A cysteine sits in a short strand of a TrmH family RNA methyltransferase from Chlamydiia, flanked by an aspartate and a leucine. With nearby loops and a helix, it forms the target site for a nanobody. All structures and outcomes here are computed, and none is a laboratory measurement.

Target: MFSERKFASLPYRKKHQLAGRHLQNLHEKGLQIDDDYRKMETHLTLAPLSSDFESLSDRFHLHMKEGAVSLMEHYYLVKQCDRLSTTPYLPITLYLEDLRSSFNVGSILRTVEAFRLGSVVFSEETPASDHPKVIKTSMGTAKSVPSRVGELSSLPRPWIALETAPTAPSLFTFSFPPTFSLLLGNEARGLKRSTIQQADCLLQIPLCGSKNSLNVASALAIAGAFIKNQLRSD

Starting nanobody: QLQLVESGGGLVQAGGSMRLSCAASRNADFQSIGWHRQAPGKQRELVAKILVGEPFYADSVKGRFTISRDNTKNTVYLQMNSLKVEDTAVYYCAAWDYSGSGPYWGQGTQVTVSS

This is the structural model for those sequences.
Amino acid sequence: MFSERKFASLPYRKKHQLAGRHLQNLHEKGLQIDDDYRKMETHLTLAPLSSDFESLSDRFHLHMKEGAVSLMEHYYLVKQCDRLSTTPYLPITLYLEDLRSSFNVGSILRTVEAFRLGSVVFSEETPASDHPKVIKTSMGTAKSVPSRVGELSSLPRPWIALETAPTAPSLFTFSFPPTFSLLLGNEARGLKRSTIQQADCLLQIPLCGSKNSLNVASALAIAGAFIKNQLRSD
Amino acid sequence: QLQLVESGGGLVQAGGSMRLSCAASRNADFQSIGWHRQAPGKQRELVAKILVGEPFYADSVKGRFTISRDNTKNTVYLQMNSLKVEDTAVYYCAAWDYSGSGPYWGQGTQVTVSS
């Protein structure tokens, strides 16, 4: 039960901590800004919060900052618009060869789920969908994306290697077959030379800046969006 | 449009030799060109290819098969020696060009190795 008198007596930092938690609880339950928060707002001399998500997110961070609360990126407010999807995954296999970062793996899984791109095969050295950090960084999509640990030899052909080779065809002119495996390599070294040699085709995302490569999760997001748009059935 | 046409398949006894040919309908600069095979009830698998000028062979055929290209005839060859019954499959020619167009597949040619 909210007490305006008790709130007013709290230290400055605790006022913000309580206000931030109150907003978070309202957001997680799908509730609108209530009278209790409006009273907290007045005591903290803050402008009335508007109901849009951007304003809510900004105000939450203000409260956490003024309350001296450290937040990791994946604990930010999540937009309350998740829905059940029945869209089938494309008949595409994504092979993650020796990725080191559970954050990159989680980001890739989130992208695969968002576009329903296909199934994921992890090399033995790659943190897989049962890894605690992958589950966390994928925002729960690790459980829903079809996936397995497997060897390169188990992948359906054709194999298309995503690499930073200047002589490779551009993603943006590439004609994807309806079924294929896309090979994604290690953050530092890319795909093994033996893997590249076994691929049916190489593919690049052309870059025009000073760097010669993209982060693998970013590369997959760009390629995945293009593939989904090219193979989309209207 | 670009077409790949395989020829040279047929029946051969185990231990024998056979040469497959893949002719392209026009002169094209291929990033990748080579041979795949599909045995009954199995997935299509890579046999040999030339990727950016470098030949590659599956372990099951290394030392027995040789891929080569005749630049003057726009044709790729697969020389198959020391054939085994396990080599029985439909053999497909496949290519990607440097513009990103592909895959181009041939219709396939049957190779049957009798014991």

Numbering runs sequentially along each chain, without an antibody scheme, and every residue numbered above 115 belongs to the target.

In the starting design, our first running best, Q31 and S32 of the binder's CDR1 loop hydrogen-bond to the target backbone at L202 and D200. CDR2 places K49 and F56 against target Q198, and L51 against L202. In CDR3, W96 lies among target P158, F174, D200 and C201.

What happens when the binder takes the change W96->V?

Prediction: The variant ranks lower. Tryptophan spans target P158, F174, D200 and C201, whereas with valine the nanobody has no reliable placement. A short, branched side chain probably cannot cover this patch.

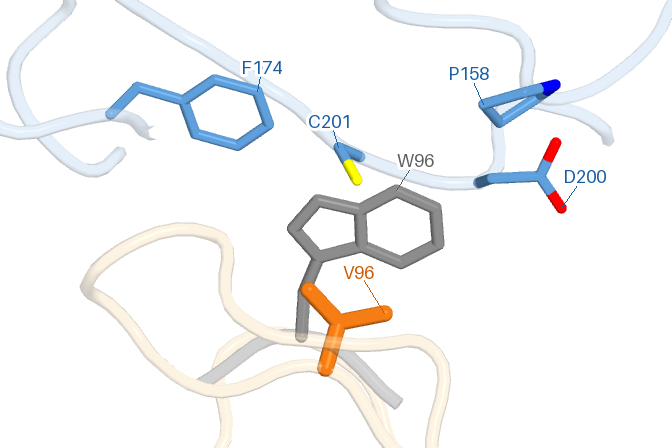
W96->V, with the old side chain in gray, the new one in orange, and target P158, F174, D200 and C201 in blue. Here and below, any dashes link polar atoms that lie close in one sampled model; the text counts only contacts that most of the models share.

How does W96->F compare with the running best?

Prediction: This change is predicted to be tolerated. Phenylalanine keeps target P158, D200 and C201 but loses F174. Elsewhere, binder Q31 gains contact with C201, while H36 and S99 lose their hydrogen bonds to D200 and T173. A smaller aromatic ring seems sufficient, but it brings no advantage and W96 stays.

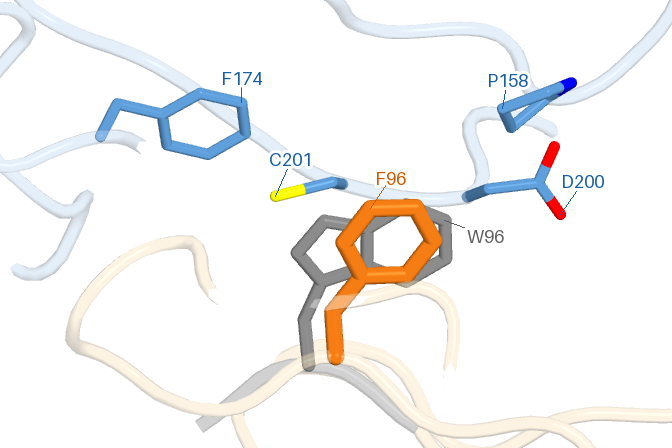
W96->F beside target P158, F174, D200 and C201.

In CDR1, what does Q31->I do?

Prediction: Computed binding goes down. Glutamine rests against target P169 and L202 and hydrogen-bonds to the L202 backbone. Isoleucine's side chain cannot form that bond, which may be why the binder's position becomes uncertain.

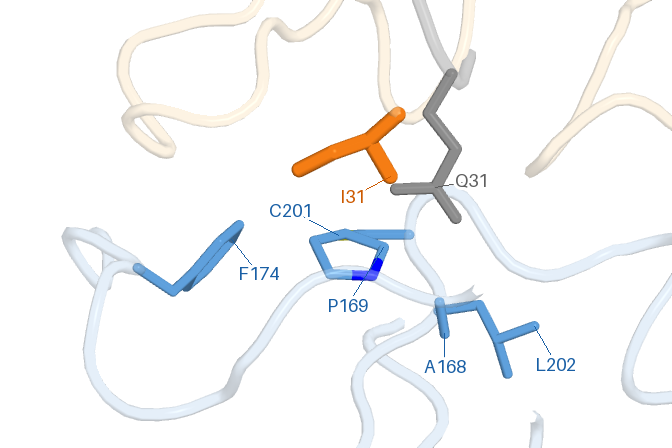
Q31->I near target P169, F174, C201 and L202.

What if S32->M and K49->Y come together?

Prediction: The pair is predicted to be deleterious. Beforehand, S32 bonds to the target backbone at D200, and K49 at Q197, Q198 and A199. Afterward, no dependable arrangement emerges. Both replacements add bulk near the target's main chain, but this round cannot separate their effects.

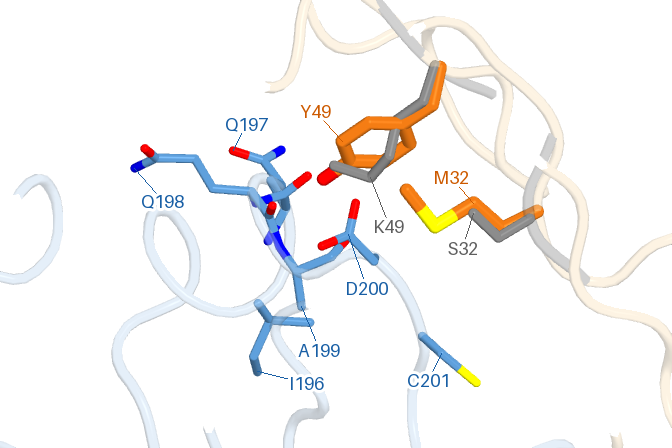
S32->M and K49->Y, laid onto the earlier design's pose, with target I196 through C201.

How does the nanobody fare with W96->N?

Prediction: It ranks far lower. The tryptophan's contacts around target P158 and F174 give way to an unsettled interface. Asparagine is both small and polar, so it probably suits this largely hydrophobic patch even less than valine does.

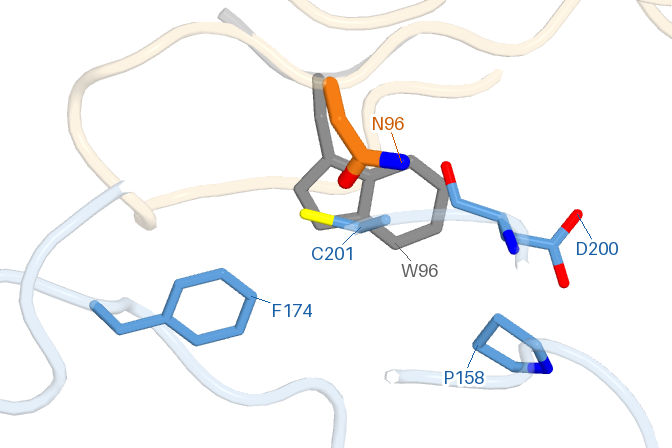
W96->N, overlaid on the earlier design's pose, with target P158, F174, D200 and C201.

What follows from pairing E54->R in CDR2 with D97->S in CDR3?

Prediction: Together they are predicted to be neutral. E54 has no steady partner, and arginine only grazes target Q197. Position 97 brushes P169 as either aspartate or serine. Both appear peripheral in this model, and neither change is kept.

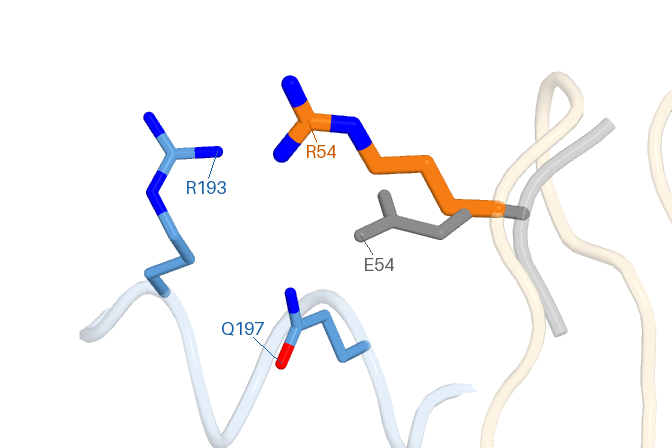
E54->R with target R193 and Q197.

What does K49->Y do on its own?

Prediction: The variant is predicted to bind far more weakly. Lysine lies against target Q198 and bonds to the surrounding backbone, while the tyrosine variant finds no convincing fit. A rigid ring may be too bulky here, so the result need not mean that lysine's bonds are essential. It does show that tyrosine lowers the ranking without S32->M.

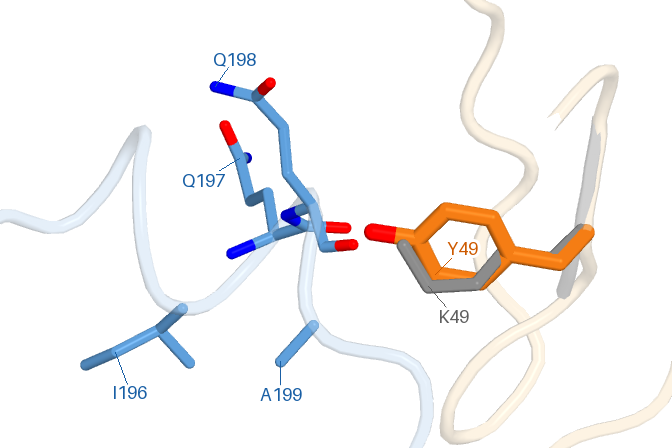
K49->Y, placed on the earlier design's pose, with target I196, Q197, Q198 and A199.

Where does L51->I leave the design?

Prediction: It ranks about the same. Leucine contacts target L202, and isoleucine contacts both L202 and C201. Either hydrophobic shape seems to suit this strand, and the added contact earns no higher rank. L51 stays.

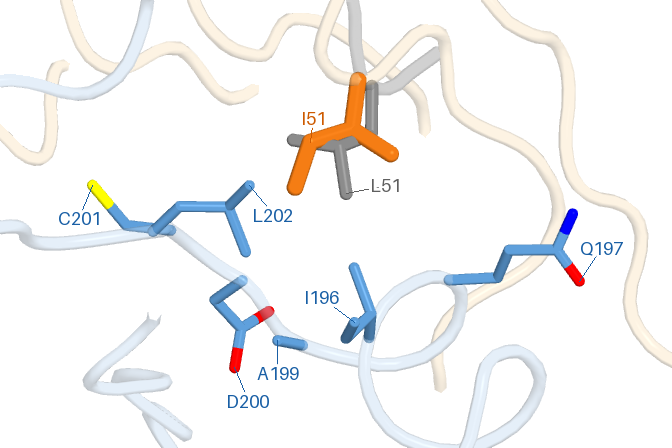
L51->I near target I196, C201 and L202.

What is the effect of Q31->F?

Prediction: Computed binding drops sharply. Glutamine's bond to the target L202 backbone is no longer possible, and the complex becomes poorly defined. Although P169 and L202 are hydrophobic, the main chain beside them apparently calls for a polar partner.

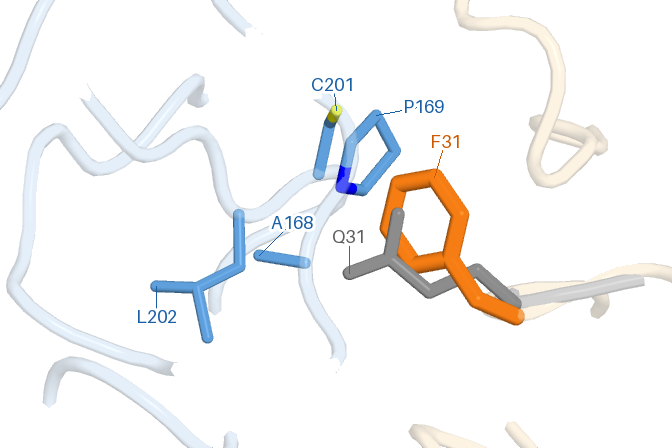
Q31->F with target A168, P169, C201 and L202.

How does the same position respond to Q31->W?

Prediction: The change is predicted to be damaging. Glutamine's fit against target P169 and L202 is replaced by no trustworthy placement. Tryptophan can donate a hydrogen bond, but its large ring probably cannot stand in for a slim amide. The contacts do not explain why the penalty is milder than phenylalanine's.

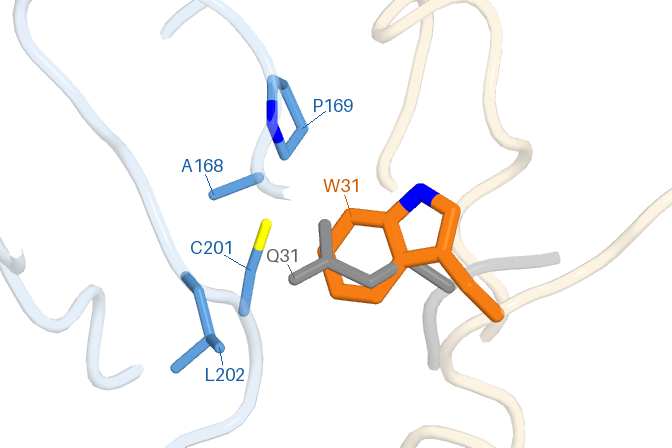
Q31->W, superimposed on the earlier design's pose, with target A168, P169, C201 and L202.

What comes of the neighboring CDR3 changes D97->E and Y98->N?

Prediction: This variant ranks higher and becomes the running best, carrying both changes forward. Position 97 skims target P169 before and after. Y98 lightly touches T167 and P169, and N98 only P169. These faint contacts do not explain the gain, and neither change can take the credit alone.

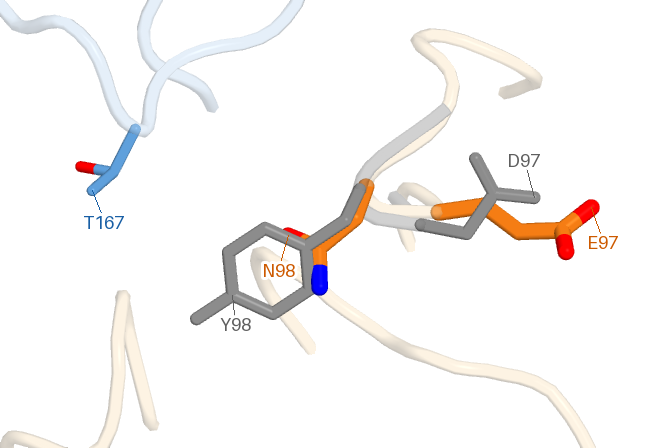
D97->E and Y98->N with target T167.

Suppose Q31->D is combined with L51->K: what then?

Prediction: The combination is predicted to be strongly deleterious. Q31 and L51 both lean on target L202, and with the replacements the nanobody cannot be placed with confidence. Burying charges beside a hydrophobic residue is probably costly, and aspartate lacks glutamine's hydrogen-bond donor. Either change, or both, could be responsible.

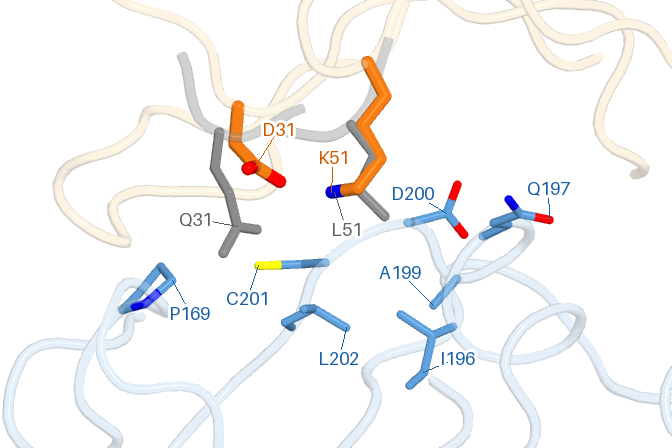
Q31->D and L51->K near target P169, I196, D200, C201 and L202.

What does S99->L bring to CDR3?

Prediction: The design is predicted to bind more weakly. The backbone of S99 hydrogen-bonds to target T173, which leucine scarcely reaches. New contacts from binder L51 to Q197 and V52 to L202 do not compensate. Because the lost bond comes from the main chain, leucine may act by shifting the loop.

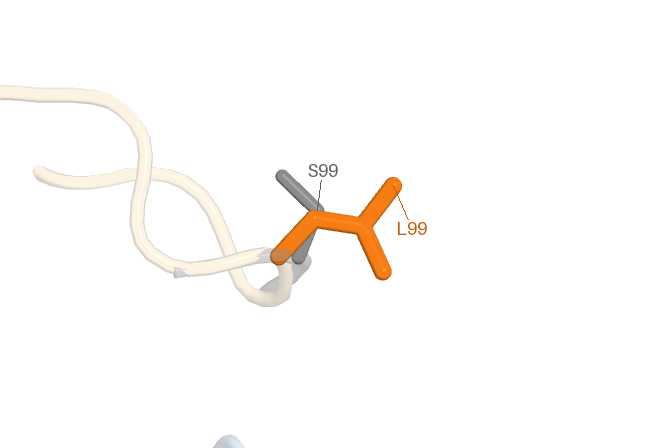
S99->L, with no target residue close enough to be drawn.

Back in CDR2, how does K49->S turn out?

Prediction: It is predicted to be beneficial, and S49 joins the running best. Lysine bonds to the target backbone at Q197 and A199 and presses against Q198 and A199, whereas serine only brushes Q197. Meanwhile, binder L46 gains contact with Q198, and L51 with A199. A small residue may let its neighbors settle closer, which also fits tyrosine's poor showing.

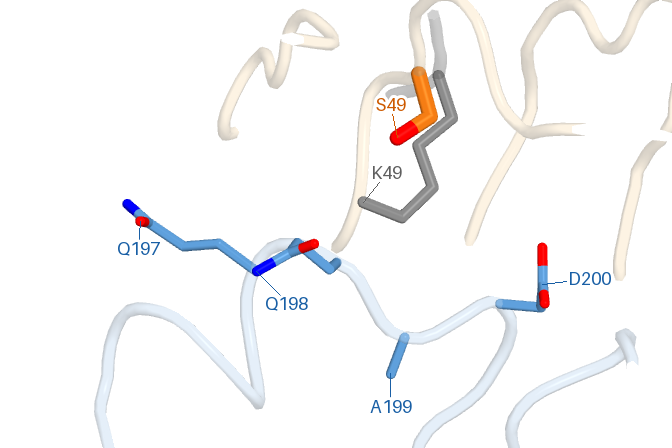
K49->S beside target Q197, Q198, A199 and D200.

What is the result of W96->R?

Prediction: Computed binding falls steeply. In the running best, tryptophan contacts target P158, I160, F174, P177, D200 and C201, and with arginine no clear binding mode remains. Arginine could in principle pair with D200, but a flexible, charged chain seems a poor substitute for an aromatic face.

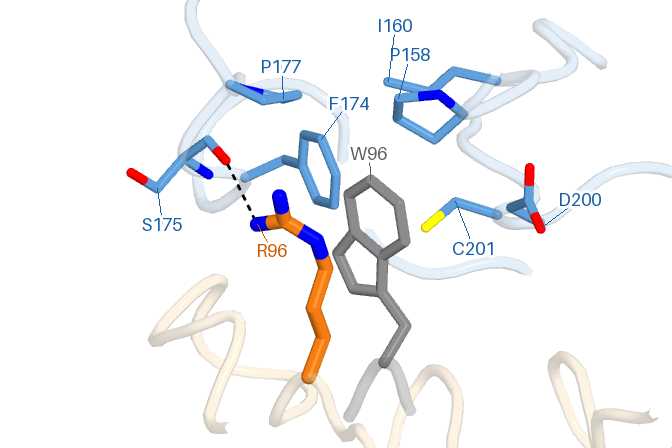
W96->R among target P158, I160, F174, P177, D200 and C201.

How does the design rank with Q31->N?

Prediction: It ranks higher, and N31 is carried forward. Asparagine keeps the bond to the target L202 backbone and rests against C201 instead of P169 and L202. Binder L51 gains I196 and C201, and V52 gains T167. In exchange, H36 loses its bond to D200, L46 leaves R157, and W96 leaves I160. The shorter amide may draw the binder toward the strand while preserving the hydrogen bond.

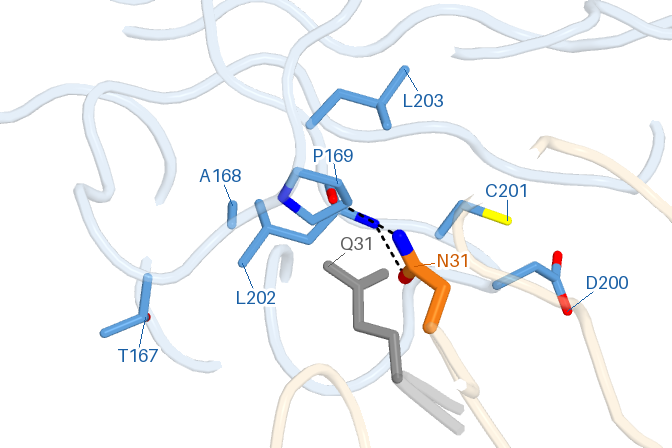
Q31->N near target T167, P169, C201 and L202.

Next door, what happens with S32->L?

Prediction: The change is predicted to be severely damaging. Serine bonds to the target backbone at D200, while the leucine variant has no well-supported position. Leucine lacks the hydroxyl and needs more room, and either could matter. S32 stays.

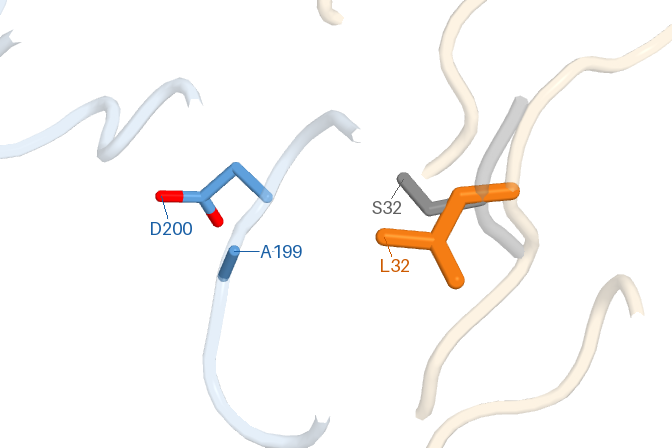
S32->L, laid onto the earlier design's pose, with target A199 and D200.

The best design overall carries Q31->N, K49->S, D97->E and Y98->N. It ranks far above the start, and its interface is predicted with moderate confidence.

Final nanobody: QLQLVESGGGLVQAGGSMRLSCAASRNADFNSIGWHRQAPGKQRELVASILVGEPFYADSVKGRFTISRDNTKNTVYLQMNSLKVEDTAVYYCAAWENSGSGPYWGQGTQVTVSS

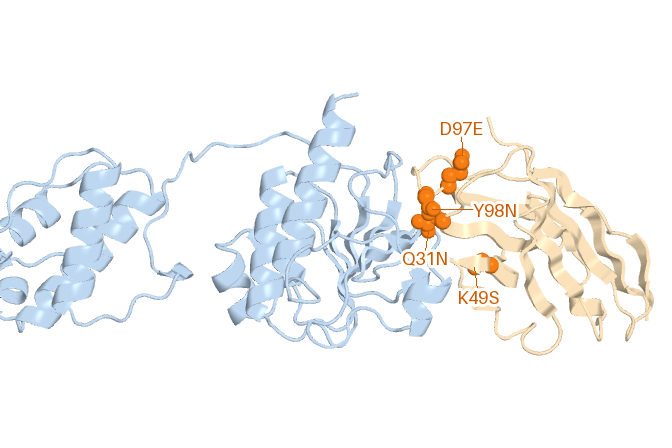
The whole final complex, with the target in pale blue, the binder in pale orange, and side chains that differ from the start as orange spheres.

Against this target, the predictions favor compact polar side chains facing the backbone from D200 to L202. Binder position 31 does best with an amide, asparagine ahead of glutamine, and poorly with isoleucine or aromatic rings. Position 32 favors serine over the bulkier leucine.

They also favor an aromatic ring at binder position 96, over the patch formed by target P158, F174, P177 and C201. Tryptophan and phenylalanine rank alike, while valine, asparagine and arginine fall behind. Position 51, facing target I196, C201 and L202, accepts leucine or isoleucine. Position 49 does best with a small serine, even at the cost of hydrogen bonds, and position 99 favors serine, whose backbone bonds to target S175 in the final model.

Around this core, binder V52 meets target T167, A168 and L202, F56 lies against Q197 and Q198, and E54 forms a salt bridge with R193, though no round isolates their value. E97 and N98 are supported only as a pair. The predictions argue most strongly against bulk at 32 or 49, phenylalanine at 31, polar or charged replacements at 96, and charges introduced together at 31 and 51.